The target is a transporter-associated domain-containing protein from an unclassified member of the Bacteroidota.

Target sequence: MFGDIEDEYDIEEETEIKLTDNSYIFSARLEVEYLNEKYKLSIPLNDEYETLAGFIIYQHQSIPVLNEKIHVSPYLFTILKGSGSRLDEVKIEIDE

Starting nanobody, numbered sequentially along the chain: EVQLVESGGGLVQAGGSLRLSCVASGIILSNSATAWYRQPPGNERDWVATIYRERTFDADSVKGRFTVSRDNAKNTLYLQMNSLEPEDTATYYCWDQKKDIWGQGTLVTVSS

Predicted complex (target, then binder):
């Protein structure tokens, strides 16, 4: 038994939460193409990135910090989890 | 056979408090994102709050007033509603994301 209590039995599952038709919380490791298909989103596809983290960094031209808001119309991304070297989780809000 | 049943709704005075319950059967709530929504009379269903594992998310309109929680032993989702306002009048529904199922709702009426 490796010590810590029970948090590790679900630690591998990527966060994928729909709040409303216009708001979501996703692991930044999820693929853009998957998210577009499943949630009817239109996040641009590009050979320079595959994941939501990759898209955000590509658009922002740097790694955003915790709680930073990145606006890429019609999307607003809020960084919920990450470190100085990667993004882990973001909230997406869709403006109309 | 998978079922969500809300209860605890009723008539309450403005400024009052109410606690809603959503009992699940045929599904384990702790394995899913589960949420409260509400539908005001004549309006669309609005998101209220979500619990996923030990994290909670709530709509700005209820932040600081409503608290979502879950009792895993009872497989029950709760919504504690404080400082109720007439605008909180709605039918409240619980929703399970994994199975994409809704309860039948419980009516909350807040009088001034």
């Amino acid at each position: 038994m490796f010590g810590d209590i029970e948090d590790e039995y679900d630690i591998e599952e990527e966060t994928e939460i729909k709040l409303t038709d216009n708001s979501y919380i996703f692991s930044a490791r999820l693929e853009v193409e998957y998210l577009n298909e499943k949630y009817k989103l239109s996040i641009p596809l590009n050979d320079e990135y595959e994941t939501l983290a990759g898209f955000i960094i590509y658009q922002h031209q740097s790694i955003p910090v915790l709680n930073e808001k990145i606006h890429v119309s019609p999307y607003l991304f809020t960084i919920l989890k990450g470190s100085g070297s990667r993004l882990d989780e973001v909230k997406i809000e869709i403006d109309e | 056979e998978v079922q969500l049943v809300e209860s605890g709704g009723g008539l309450v005075q403005a400024g009052g408090s109410l606690r809603l319950s959503c009992v699940a059967s045929g599904i384990i709530l702790s394995n899913s994102a589960t949420a409260w929504y509400r539908q005001p009379p004549g309006n669309e269903r609005d998101w209220v709050a979500t619990i996923y594992r030990e994290r909670t998310f709530d709509a700005d309109s209820v932040k600081g007033r409503f608290t979502v929680s879950r009792d895993n032993a009872k497989n029950t989702l709760y919504l504690q509603m404080n400082s109720l306002e007439p605008e909180d009048t709605a039918t409240y529904y619980c929703w399970d994301q994994k199975k994409d199922i809704w309860g039948q709702g419980t009516l909350v009426t807040v009088s001034s």

Every structure and change in binding described here is a computer prediction, not a laboratory measurement.

The first step makes Y52W and R53K in the binder's CDR2, and the predicted hold on the target tightens. Y52 rests against target I17, and the larger tryptophan keeps that contact while reaching E13. Lysine at 53 preserves the positive charge but trades a salt bridge with target E13 for one with E12. Either edit could be responsible, and both enter the working design, the best so far and the basis for the next step.

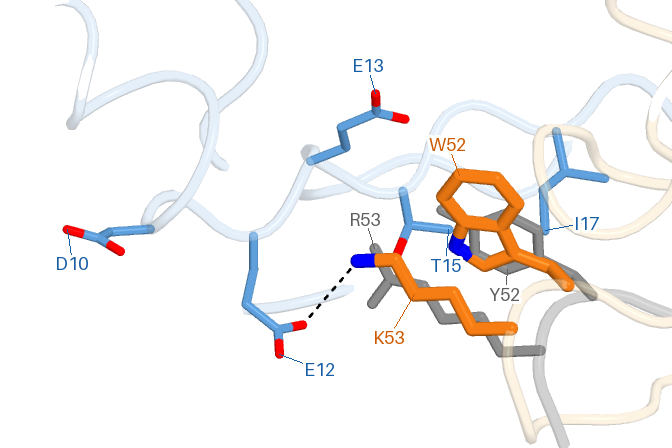
Y52W and R53K near target E12, E13 and I17, with old side chains gray, new ones orange and target residues blue. Throughout, dashed lines are the polar contacts of just the one model drawn; some don't hold up in repeat predictions, and the text doesn't count them.

When F57L is modeled in CDR2, the complex is destabilized. Phenylalanine spans target I17 and I25, whereas leucine touches only I25. Leucine is still hydrophobic, but it seems too small to cover this patch, so F57 stays.

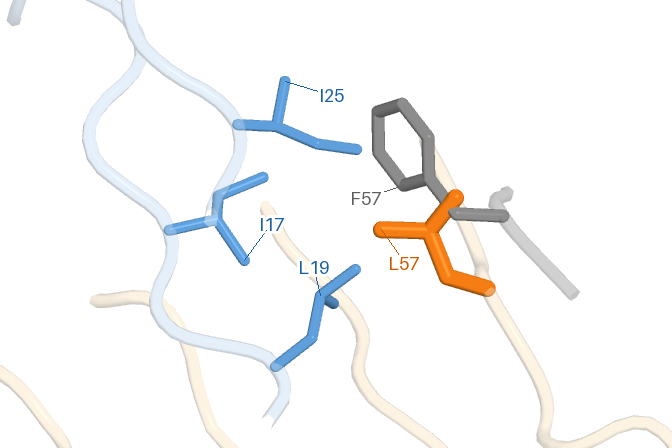
F57L with target I17, L19 and I25.

With A33S, R55A and Q97A, the binder is predicted to grip far worse. No reliable bound structure emerges, so only the old contacts can guide us. A33 in CDR1 grazes target I17, R55 in CDR2 pairs with E89, and Q97 in CDR3 hydrogen-bonds to the backbone of E16 and K18. Alanine can supply neither the salt bridge nor those hydrogen bonds. The edits are discarded together, their separate costs unknown.

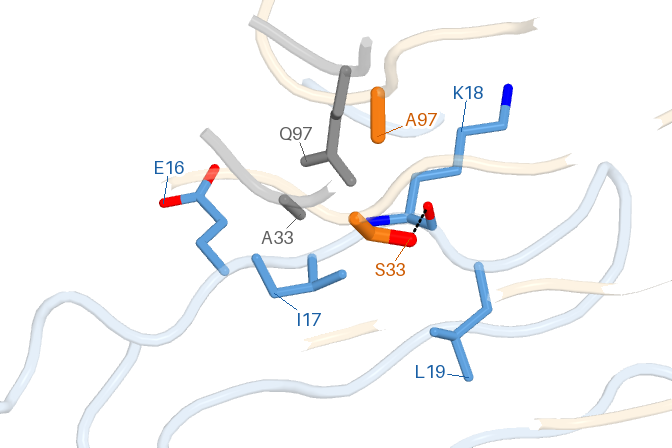
Q97A and A33S with target E16, I17, K18 and L19.

For F57K, the computed verdict is much worse, and the binder finds no convincing placement. Lysine replaces the ring lying on target I17 and I25 with a flexible, charged chain, probably a poor partner for these hydrophobic residues. F57 is retained.

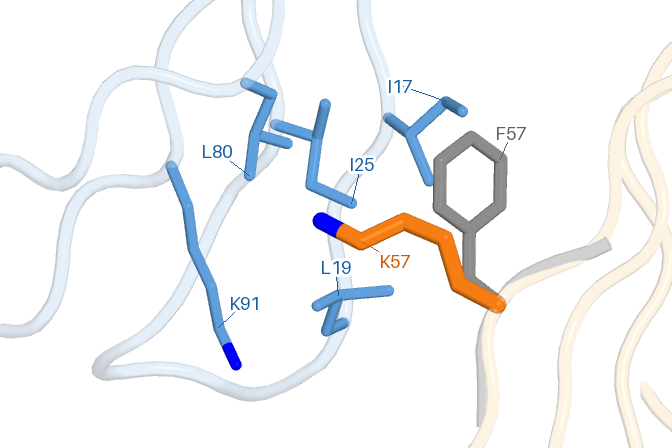
F57K overlaid on the earlier pose, with target I17, I25 and L80.

With K53T, F57Y and Q97Y, the predicted hold loosens sharply and the binding mode becomes uncertain. Threonine cannot form K53's salt bridge to target E12, position 57 gains a hydroxyl, and a bulky ring displaces the glutamine that bonds to the target backbone. The set is dropped, though the loss cannot be assigned to any one edit.

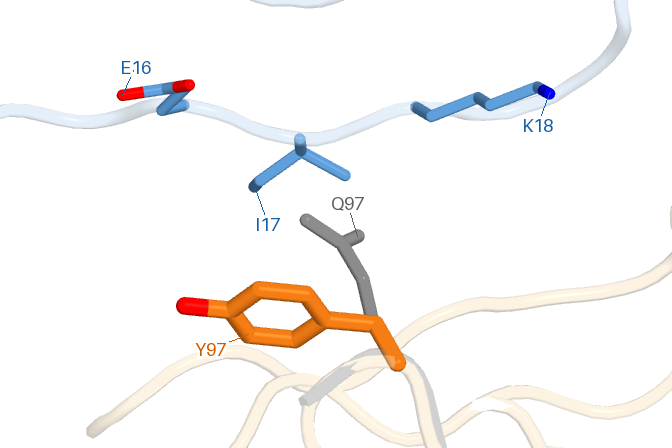
Q97Y overlaid on the earlier pose, with target E16, I17 and K18.

When T50L and R55N are modeled in CDR2, the complex is essentially unaffected. T50 only brushes target I17 and L19, while leucine settles against I17. Asparagine gives up R55's salt bridge to E89, but also removes a positive charge near target K81, which it now touches.

Elsewhere, the binder's framework residue W47 gains contact with I25, F57 shifts from I17 toward L80 and K81, and Q97 loses its bond to the K18 backbone. Gains and losses appear to cancel, and the working design is unchanged.

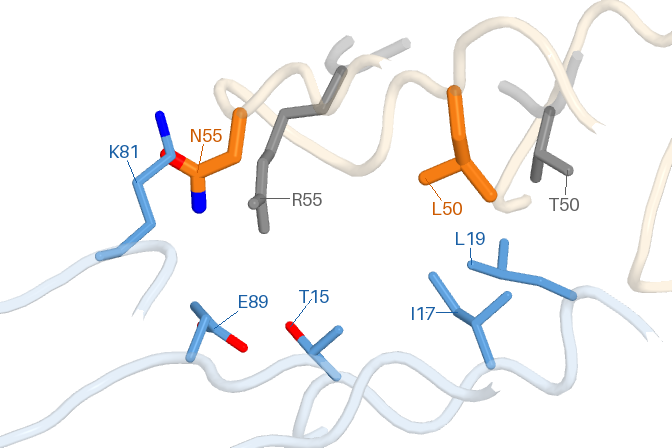
R55N and T50L with target I17, L19, K81 and E89.

With W52R and K53R, the expected grip is far weaker, and no dependable complex forms in the model. Arginines might seem suited to target E12 and E13, but W52 also covers hydrophobic I17. Losing that ring is a plausible cause, although the pairing leaves this unproven. Neither edit is kept.

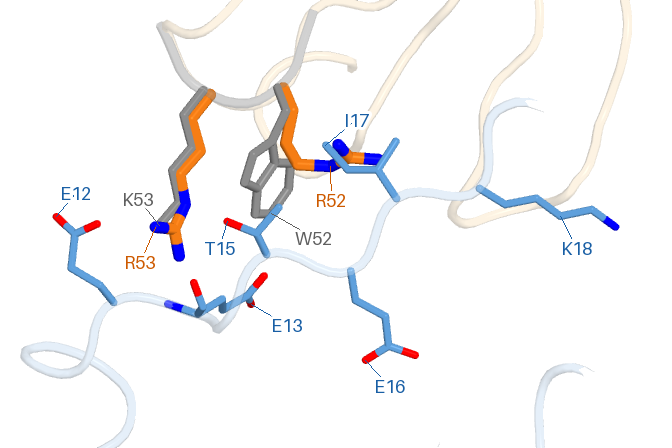
W52R and K53R overlaid on the earlier pose, with target E12, E13 and I17.

The prediction for K53D with Q97W is much worse, with the binder's position unresolved. Aspartate puts a negative charge where lysine paired with target E12, and tryptophan removes the amide that bonds to the E16 and K18 backbone. Either could be harmful, and both are set aside.

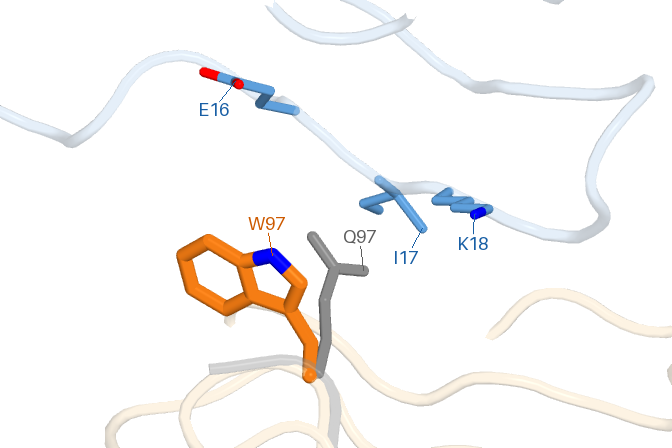
Q97W overlaid on the earlier pose, with target E16, I17 and K18.

With T50D and K53Y, the modeled hold slackens greatly, leaving no trustworthy pose. Aspartate brings a charge next to target I17 and L19, where shedding its water would likely be costly. Tyrosine also forfeits the salt bridge to E12. T50 and K53 remain.

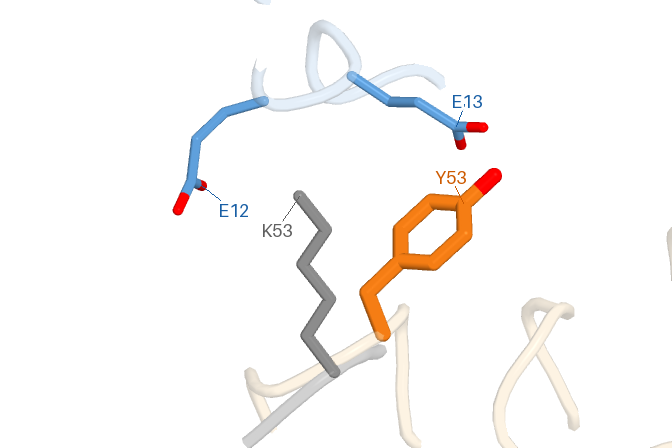
K53Y overlaid on the earlier pose, with target E12 and E13.

When K53R and R55K are modeled, the complex is destabilized, even though both charges are conserved. R53 lies against target E13 and pairs with it instead of E12. K55, like the arginine before it, pairs with E89 and sits near K81. These contacts offer no clear reason for the decline, and the swap is not adopted.

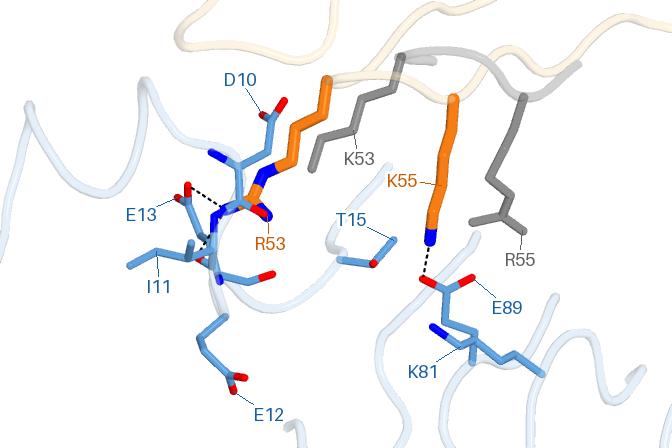
R55K and K53R with target E12, E13, K81 and E89.

With Q97W alone, the binder is predicted to grip far worse and has no well-defined bound position. Glutamine lies on target I17 while hydrogen-bonding to the backbone on either side, at E16 and K18. Tryptophan offers more surface but probably cannot reproduce that geometry. This edit is enough to explain the earlier loss with K53D, so that step says little about the aspartate. Q97 stays.

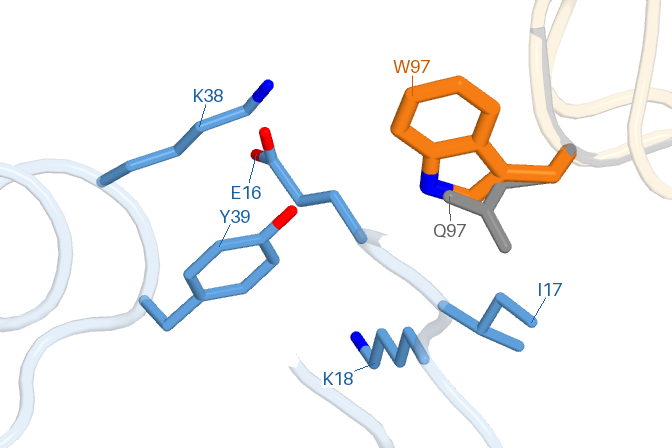
Q97W overlaid on the earlier pose, with target E16, I17 and K18.

For A33R, K53H and F57I, the computed result is much worse, without a credible complex to inspect. Arginine may crowd the spot beside target I17, mostly uncharged histidine is a weaker partner for E12, and isoleucine lacks the ring that spans I17 and I25. Any of these could contribute, and none is carried forward.

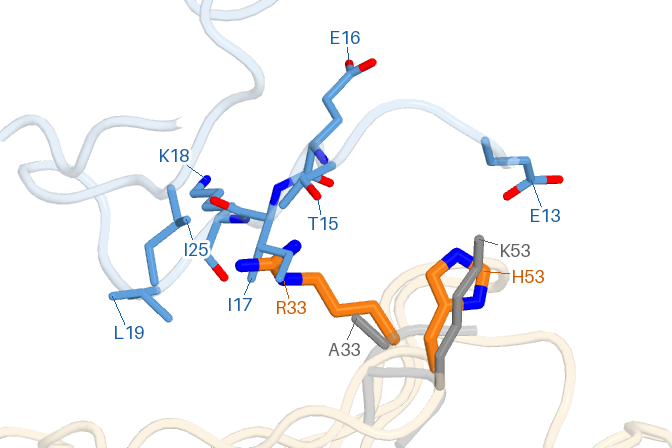
A33R and K53H overlaid on the earlier pose, with target E13, I17 and I25.

With T50S, R55Y and Q97R, the predicted hold weakens drastically, and the model cannot place the binder with confidence. Serine removes a methyl group near target I17 and L19, tyrosine cannot form a salt bridge with E89, and arginine puts a longer, charged chain at the backbone-binding position. The pattern fits a need for Q97 without isolating it. The working design stands.

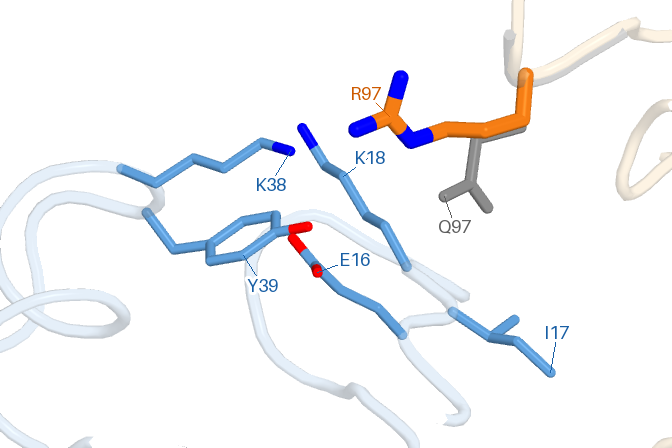
Q97R overlaid on the earlier pose, with target E16, I17 and K18.

When R55K is modeled alone, the complex is destabilized. The salt bridge to target E89 and the like charge near K81 both persist, so the contacts do not explain the difference. Since asparagine was tolerated here alongside T50L, charge alone is a poor guide to this position. R55 is retained.

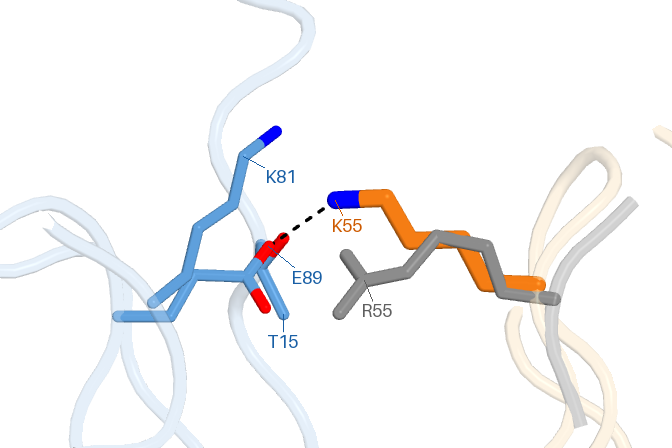
R55K with target T15, K81 and E89.

With S30R, N31Q and A33P in CDR1, the binder is expected to grip better. Positions 30 and 31 make no lasting target contact before or after, but proline sits against target I17 where alanine only grazed it. The binder's K98, in CDR3, also gains a salt bridge to E13. Proline may fill space and stiffen the loop, though its share of the gain is not isolated. All three edits join the working design.

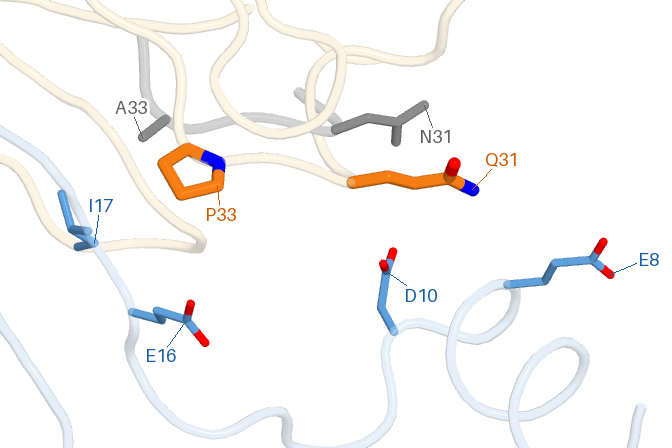
A33P and N31Q with target D10, E16 and I17.

The computed verdict on K98Y is far worse. Lysine pairs with target E13, whereas tyrosine merely skims E13 and E16. This single edit suggests that the acidic loop needs a positive partner here more than added bulk. K98 is kept.

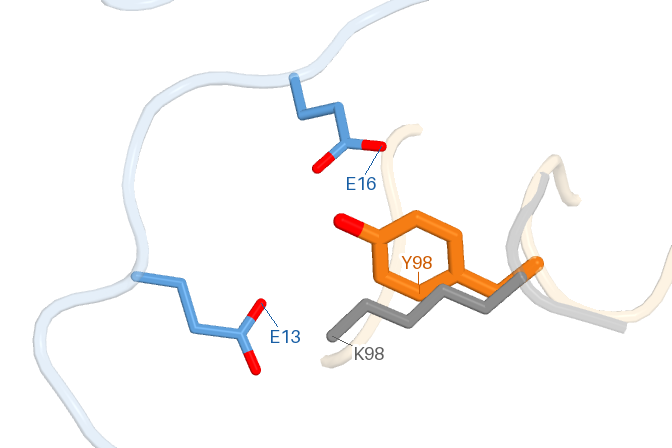
K98Y with target E13 and E16.

With Q31R and W52R, the predicted hold loosens severely, and no reliable pose remains. Q31 has no stable contact to lose, while W52 rests on target I17. Both variants carrying W52R fare badly, which points toward the lost ring, although each includes another edit. The pair is discarded.

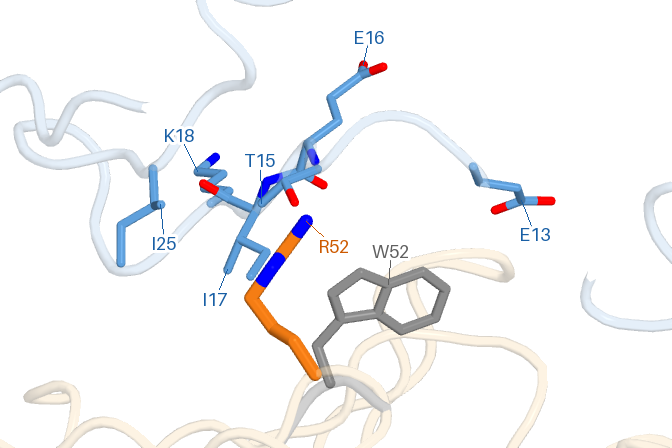
W52R overlaid on the earlier pose, with target E13, T15 and I17.

When F57Y is modeled alone, the complex is stabilized. Tyrosine keeps the ring on target I17 and I25, extends to L80, and adds a hydrogen bond to E89. It seems to suit a hydrophobic patch with an acidic rim.

Nearby, the binder's framework Y37 gains a hydrogen bond to the K18 backbone, T50 meets I17 and W52 reaches T15, while W47 loses contact with T20. F57Y enters the working design. Its earlier poor showing may reflect its companions, K53T and Q97Y, or the different CDR1.

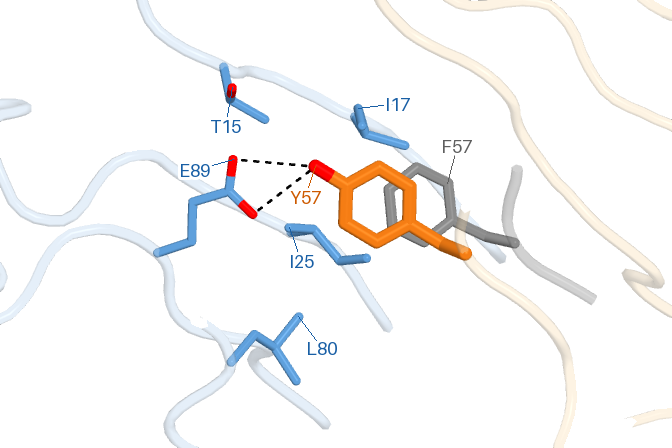
F57Y with target I17, I25, L80 and E89.

With Q31P and Y57K, the binder is predicted to grip far worse, and its placement is again uncertain. Proline could distort CDR1, but lysine removes the ring covering target I17, I25 and L80, echoing the loss with F57K alone. Neither edit is adopted.

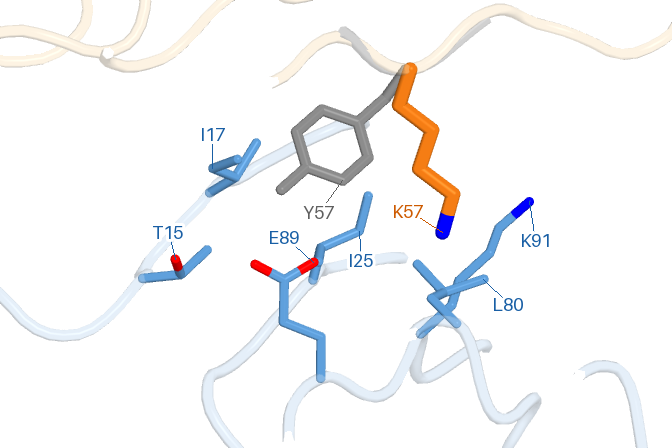
Y57K overlaid on the earlier pose, with target I17, I25, L80 and E89.

The best design carries S30R, N31Q, A33P, Y52W, R53K and F57Y. It is predicted to bind far better than the starting nanobody, with a confidently modeled interface.

Final sequence: EVQLVESGGGLVQAGGSLRLSCVASGIILRQSPTAWYRQPPGNERDWVATIWKERTYDADSVKGRFTVSRDNAKNTLYLQMNSLEPEDTATYYCWDQKKDIWGQGTLVTVSS

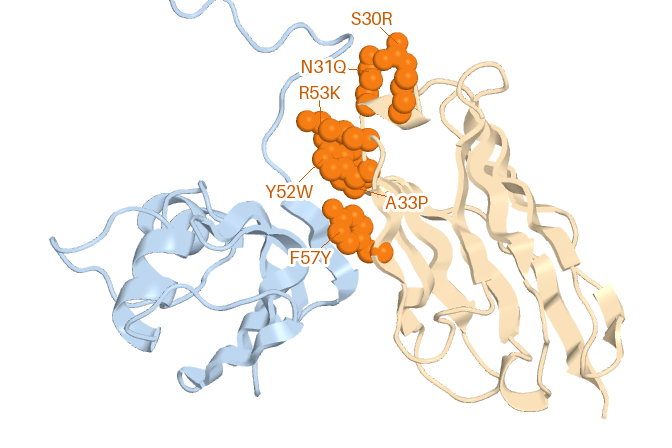
The whole final complex, with the target pale blue, the binder pale orange and side chains that differ from the start as orange spheres.

The predictions favor a binder that surrounds target I17, here with P33, T50, W52, Y57 and Q97. Position 57 does best with an aromatic ring, particularly tyrosine, which also covers I25 and L80 and bonds to E89. Tryptophan at 52 and proline at 33 fit well, although each arrived with other edits. Along the target's strand, Q97 and Y37 hydrogen-bond to the backbone of E16, K18 and L19, while the binder's W95 and W47 rest on K18 and L19.

Around this core, the models favor K98 paired with target E13, K53 bonded to the E13 backbone, and arginine over lysine at 55, facing E89. They disfavor leucine or lysine at 57, tryptophan at 97 and tyrosine at 98. Less certainly, because the evidence comes from combined edits, they also argue against charges at 33, 50 and 52, next to I17, and against any other replacement of Q97 that was tried.